Researcher: The binder covers a surface of YwlE, a clostridial low molecular weight protein-tyrosine-phosphatase, that runs from a helix bearing leucines and a tyrosine to loops rich in charged residues.

The target sequence is MPGILFICTGNTCRSSMAAAIARRLNEERGFNISIASAGLAAREGDPATAEAVQAVAEMGIELGDHRARRVTEEMIEDAELILTMTRAHKELLLYLYPAARDKTYTLKEYVRLEGGKNGEDYDIPDPIGGPLEVYRATASVLAELVGQALEKFVRDQKGTSA

The starting minibinder, of 72 residues, is MSKEEYLKEIIDLMLKNGIIDEGEAEYFREGLRKKSVKVIFEALKLLEKKATGENEKDADRIVALLAMLVMQ

How should I read the outcomes of mutating the binder?

Modeller: Structures and outcomes alike are predictions, with no measured affinities behind them. Each variant is compared with its parent, the best design so far, and only improvements carry forward.

Researcher: What about V to F at position 70, where valine rests against target Y95?

Modeller: Computed binding goes down sharply, and no reliable pose emerges. The ring may be too large for the space beside that tyrosine.

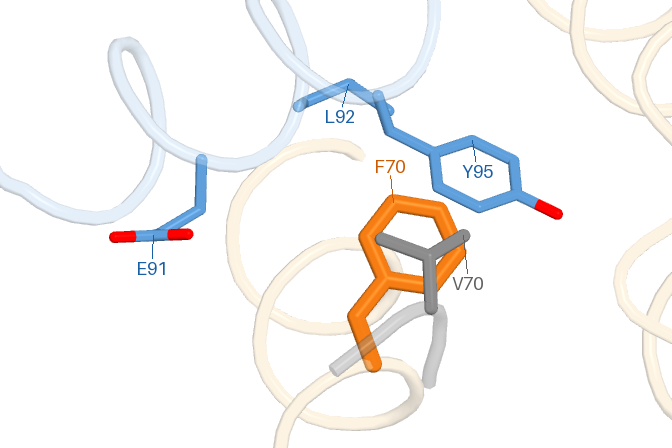
V to F at position 70 near target E91, L92 and Y95, with the old side chain gray, the new one orange and target residues blue. Here and below, any dashes link polar atoms that lie close in one sampled model; the description keeps to bonds found in a majority of the models.

Researcher: Take E to H at position 48 with D to F at position 60. E48 touches target A41 and A42 and pairs with R70. D60 hydrogen-bonds to target T9 and forms a salt bridge with R14, close to the like-charged D126.

Modeller: There is a large drop in computed binding, with the placement uncertain. Phenylalanine cannot replace those polar bonds, a plausible cause, though either mutation could contribute.

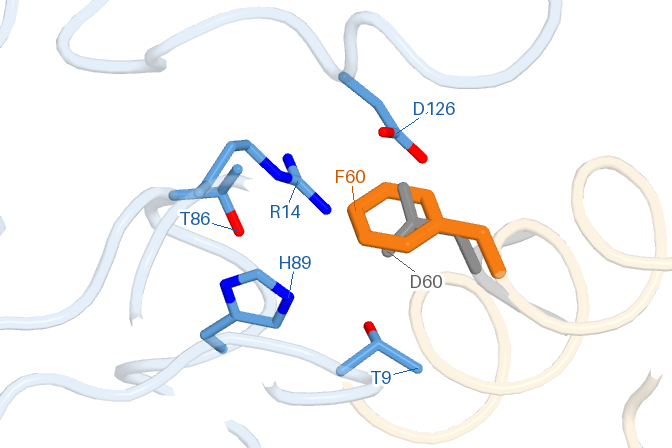
D to F at position 60, overlaid on the parent's pose, with target T9, R14, H89 and D126.

Researcher: Binder F41 lies against target L96 and Y97. What does F to N at position 41 do?

Modeller: It sends computed binding far down and leaves no dependable pose. A small polar amide probably cannot cover that hydrophobic patch as the ring does.

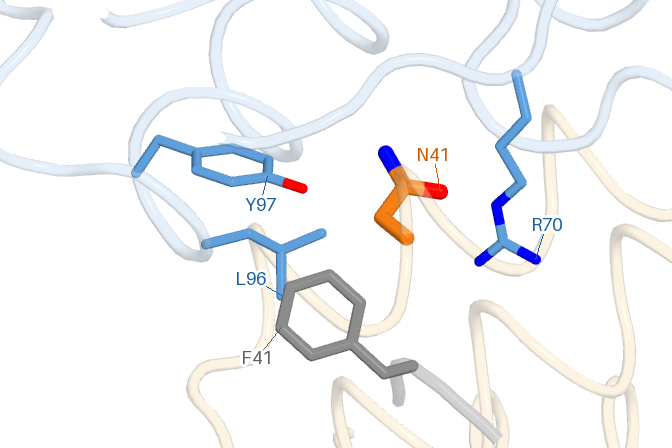
F to N at position 41, overlaid on the parent's pose, with target R70, L96 and Y97.

Researcher: And K to W at position 45 with E to Y at position 48? K45 only grazes target R70, the salt-bridge partner of E48.

Modeller: Computed binding falls steeply. W45 meets target L40, L92 and L96, while Y48 touches A41 and makes no salt bridge. The binder shifts: F41 and K49 gain contacts, but K35, V37 and I40 release target Y95. Accommodating the new rings may cost that hold.

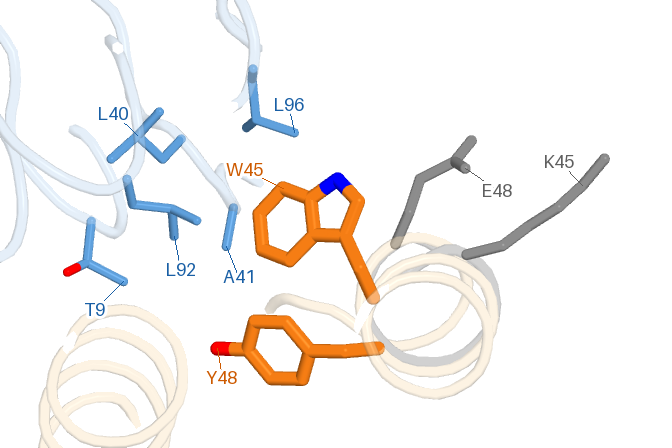
E to Y at position 48 and K to W at position 45, with the parent overlaid on the new pose, near target L40, A41, L92 and L96.

Researcher: How about E to W at position 48 with A to W at position 67? E48 pairs with target R70, and A67 sits against target A88.

Modeller: Computed binding goes down a long way, without a trustworthy pose. Crowding is plausible, especially where two alanines met, but neither mutation is isolated.

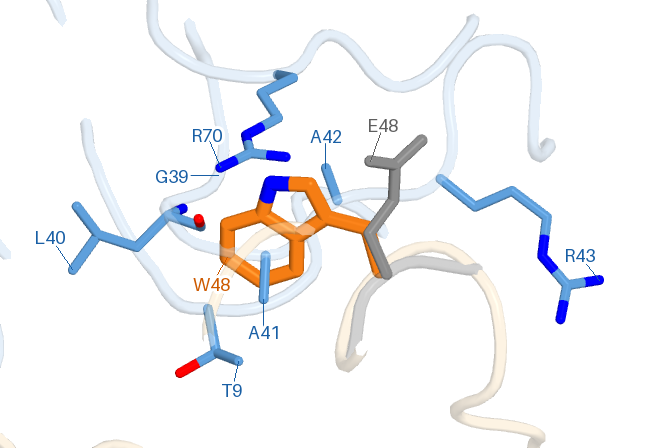
E to W at position 48, overlaid on the parent's pose, with target A41, A42, R43 and R70.

Researcher: In the binder's loop, A51 makes a backbone hydrogen bond with target R43. What about A to K at position 51?

Modeller: The loss in computed binding is large, and the complex is uncertain. A long, positive side chain may be unwelcome near that arginine.

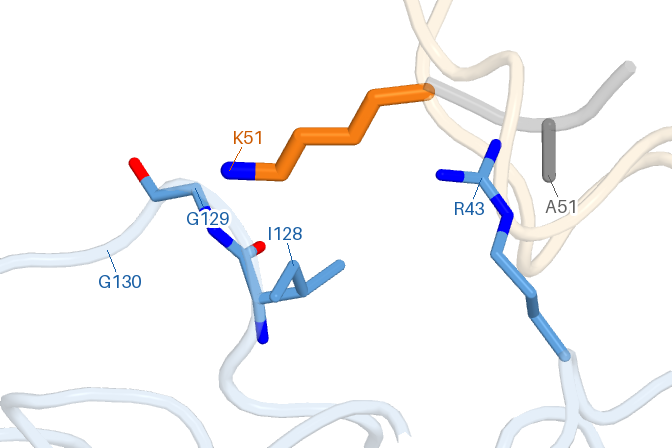
A to K at position 51, overlaid on the parent's pose, with target R43 and I128.

Researcher: Consider V to I at position 37 with V to G at position 70. Both valines contact target Y95.

Modeller: Together they take computed binding far down, with no clear placement. Glycine removes a packing side chain and tends to loosen helices, although the larger isoleucine could also matter.

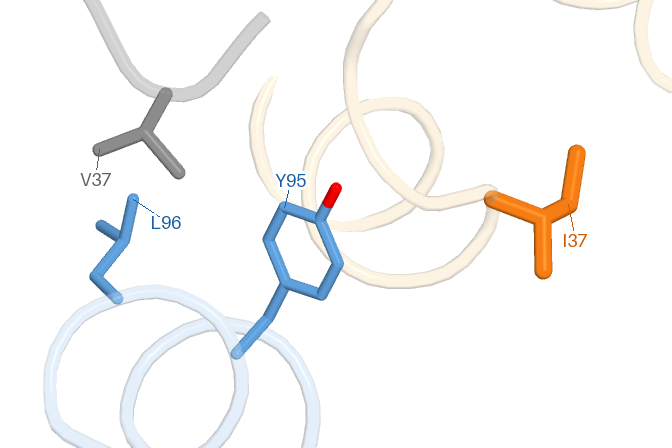
V to I at position 37, overlaid on the parent's pose, with target Y95 and L96.

Researcher: What of K to Y at position 45 with A to Y at position 67? The lysine brushes target R70, and the alanine meets target A88.

Modeller: Computed binding drops heavily, and no pose is convincing. Both variants with a ring at 67 lose, suggesting little room there, though each has a second mutation.

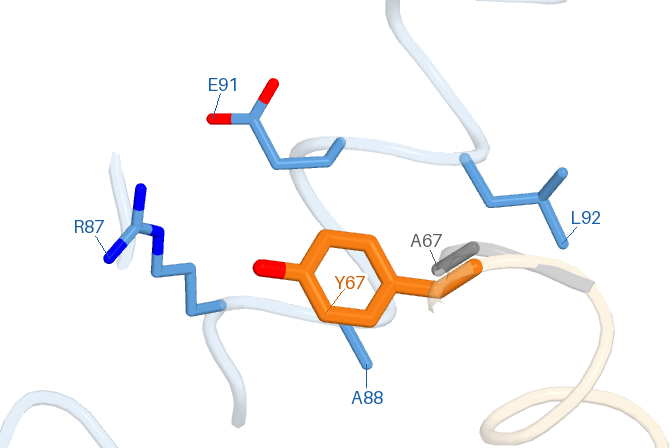
A to Y at position 67, with target R87, A88, E91 and L92.

Researcher: And K to D at position 45 with T to Y at position 52? The old residues only skim target R70 and R43, respectively.

Modeller: Computed binding goes up, making this the parent. D45 forms a salt bridge with target R70, while Y52 just grazes A41 and R43. Replacing a positive charge with a negative one beside arginine is the likelier explanation, but the pair does not prove it.

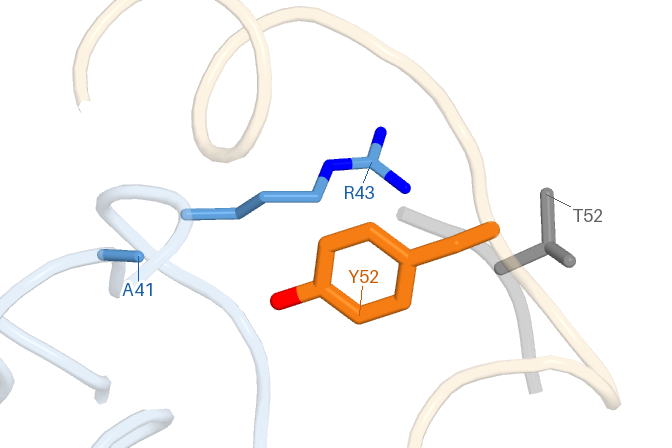
T to Y at position 52, with target A41 and R43.

Researcher: In this parent A51 has no steady contact, and L66 leans on target L92. What about A to E at position 51 with L to W at position 66?

Modeller: Computed binding goes down markedly, leaving the pose unresolved. Tryptophan may overfill a leucine-to-leucine contact, and the glutamate's share is unknown.

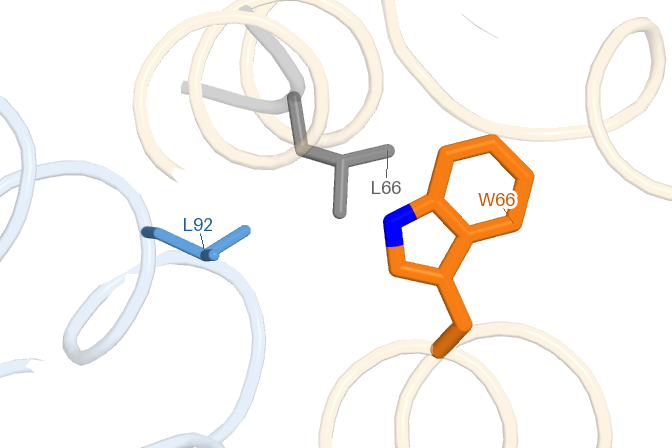
L to W at position 66, overlaid on the parent's pose, with target L92.

Researcher: Binder L44 now lightly touches target L40, A41, R70 and L96. What follows from L to V at position 44?

Modeller: A large fall in computed binding. V44 settles against target A41, and Y52 against target G10, so the contacts do not explain it. Perhaps valine, shorter and branched near the backbone, suits this helix less well.

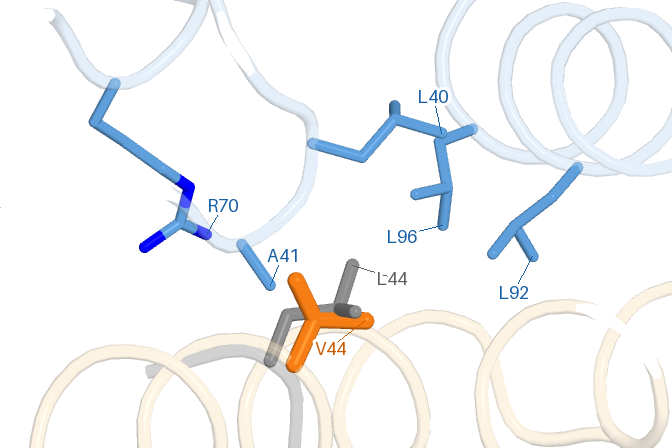
L to V at position 44, with target L40, A41, R70, L92 and L96.

Researcher: Take K to W at position 50 with L to V at position 66. K50 has no lasting contact, while L66 meets target L92.

Modeller: Computed binding is far lower, with no reliable arrangement. Valine may fall short of L92, though the tryptophan could also be responsible.

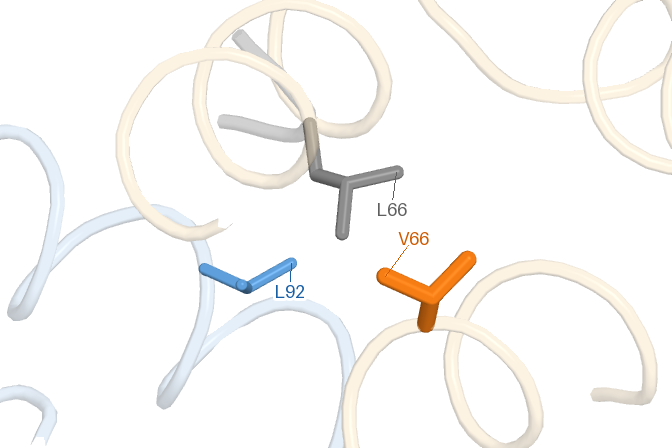
L to V at position 66, overlaid on the parent's pose, with target L92.

Researcher: What about E to G at position 48? Here the glutamate lies against target A42 and R43 and pairs with R70.

Modeller: Computed binding goes up, and G48 joins the parent. Glycine only brushes target A41, A42 and R43. With D45 available to pair with R70, the glutamate may be dispensable, and removing it may ease the fit against this loop. That agrees with the losses in variants carrying rings here.

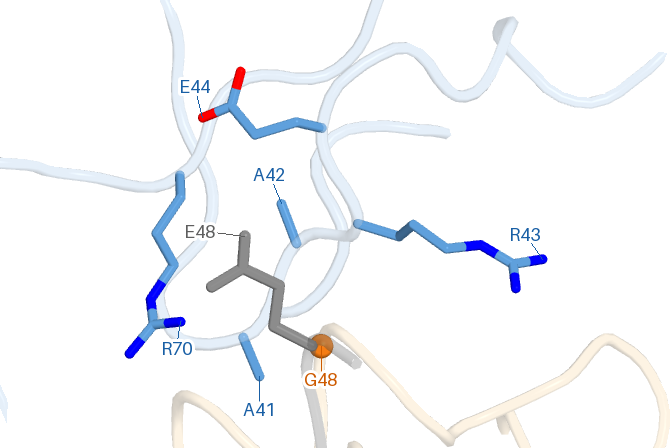
E to G at position 48, with target A41, A42, R43 and R70.

Researcher: And V to W at position 70, replacing the valine against target Y95?

Modeller: Down goes computed binding, by a wide margin, even though W70 contacts both target E91 and Y95. Alongside the phenylalanine and glycine variants, this suggests a site sized for valine.

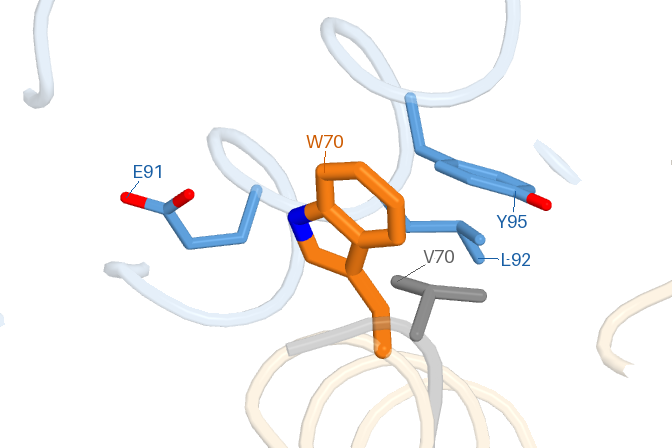
V to W at position 70, with target E91, L92 and Y95.

Researcher: How about L to M at position 47 with G to E at position 53? L47 touches target A41, and G53 has no steady partner.

Modeller: Computed binding holds about level, so the parent stays. M47 keeps the A41 contact, and E53 forms a salt bridge with target R43. Binder D60 gains a hydrogen bond to target H89, while E56 loses one to target T12. These changes may offset each other.

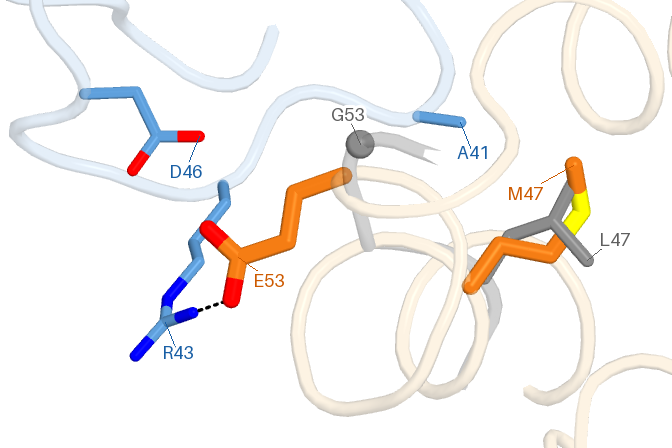
L to M at position 47 and G to E at position 53, with target A41, R43 and D46.

Researcher: Consider I to W at position 40 with F to M at position 41. I40 covers target Y95 and L96, and F41 covers L96 and Y97.

Modeller: Computed binding goes down substantially. W40 touches target L92 and Y95, M41 keeps the phenylalanine's partners, and E56 loses its bond to target T12. The patch is still contacted, so shape probably matters beyond hydrophobicity alone.

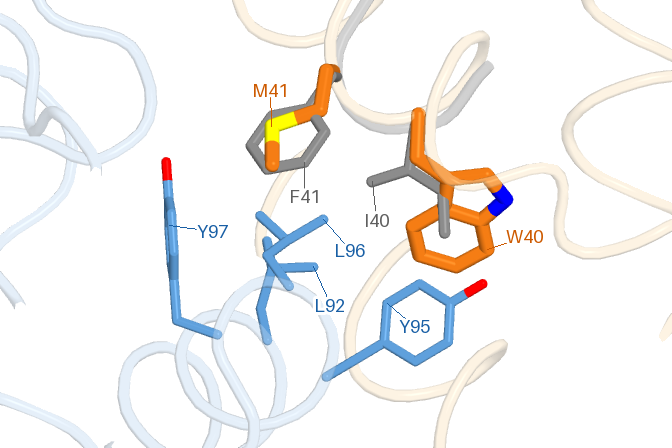
I to W at position 40 and F to M at position 41, with target L92, Y95, L96 and Y97.

Researcher: What of K to Y at position 57 with M to E at position 71? The old residues rest on target I128 and E91, respectively.

Modeller: Computed binding is essentially unchanged, and neither is kept. Y57 touches target I128 and G129. E71 pairs with target R87 but lies against the negative E91, which may cancel the benefit. Again the bond to target H89 appears and the one to T12 goes.

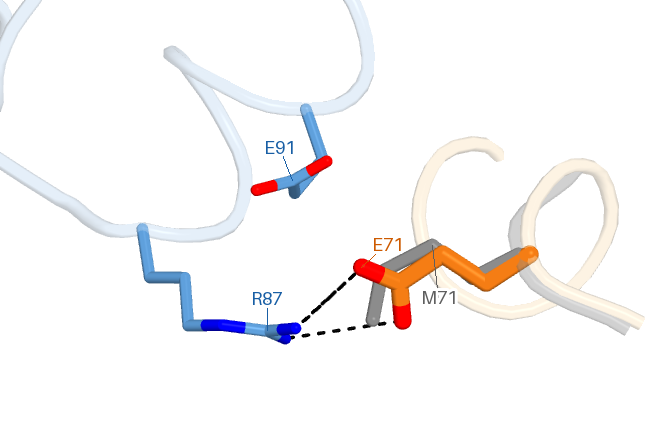
M to E at position 71, with target R87 and E91.

Researcher: And I to L at position 40 with V to E at position 63? I40 contacts target Y95 and L96, while V63 skims target T9, L40, A41, H89 and L92.

Modeller: That pair brings computed binding far down, with no credible pose. A charge in the largely nonpolar surroundings of position 63 is probably costly, though leucine's different shape may contribute.

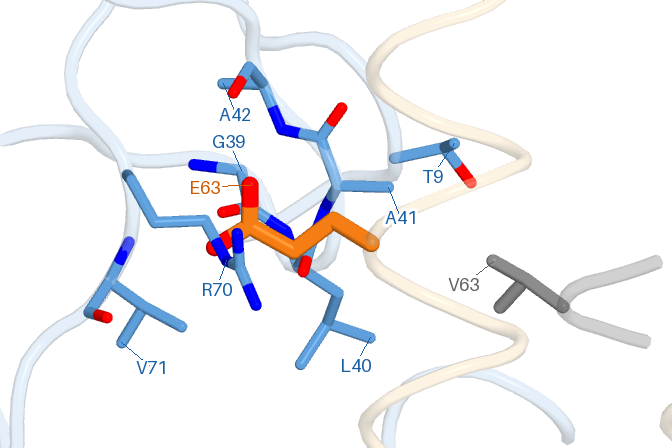
V to E at position 63, overlaid on the parent's pose, with target T9, L40, A41 and R70.

Researcher: What about Y to T at position 52 with G to E at position 53? Y52 grazes target R43, and G53 has no stable contact.

Modeller: Computed binding goes up, and both are kept. T52 has no steady partner and E53 sits near the like-charged target E51, so their own contacts do not explain the gain. Elsewhere, binder A51 regains its backbone bond with target R43 and D60 bonds to target H89, though E56 approaches the negative target D126. The loop may sit better, since the H89 bond also appears in variants that do not improve.

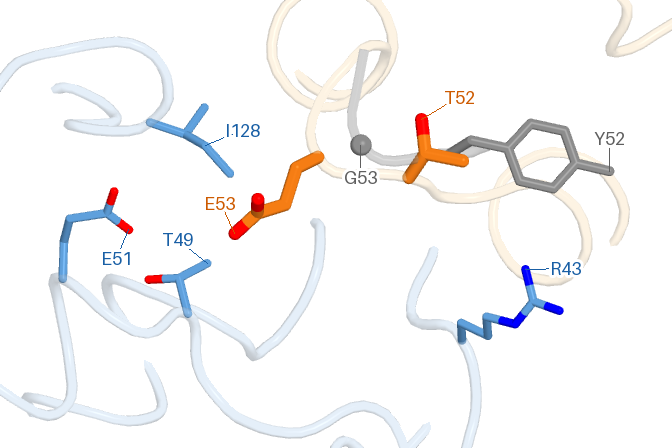
Y to T at position 52 and G to E at position 53, with target R43, T49, E51 and I128.

Researcher: Which design is best overall?

Modeller: That last variant, with computed binding far above the start. It differs by K to D at position 45, E to G at position 48 and G to E at position 53, with position 52 back to threonine.

Its sequence is MSKEEYLKEIIDLMLKNGIIDEGEAEYFREGLRKKSVKVIFEALDLLGKKATEENEKDADRIVALLAMLVMQ

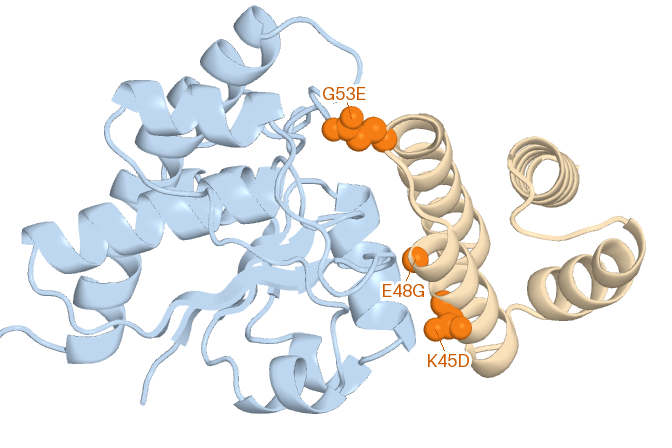
The final complex, with the target pale blue, the binder pale orange and side chains that differ from the start as orange spheres.

Researcher: So what does this target want from a binder?

Modeller: The predictions favor closely fitted hydrophobic side chains over target L92, Y95, L96 and Y97, supplied by binder V37, I40, F41, L44, L66 and V70. Single mutations most clearly support the ring at 41, leucine at 44 and valine at 70. Toward the target's loops, the predictions favor aspartate at 45 facing R70, aspartate at 60 meeting T9, R14 and H89, and glycine at 48. Binder T52 and E53 are supported only as a pair.

They argue against large rings at 70 and lysine at 51. Less certainly, because the mutations come in pairs, they also disfavor rings at 48 or 67, resizing L66, replacing D60 and placing a charge at 63.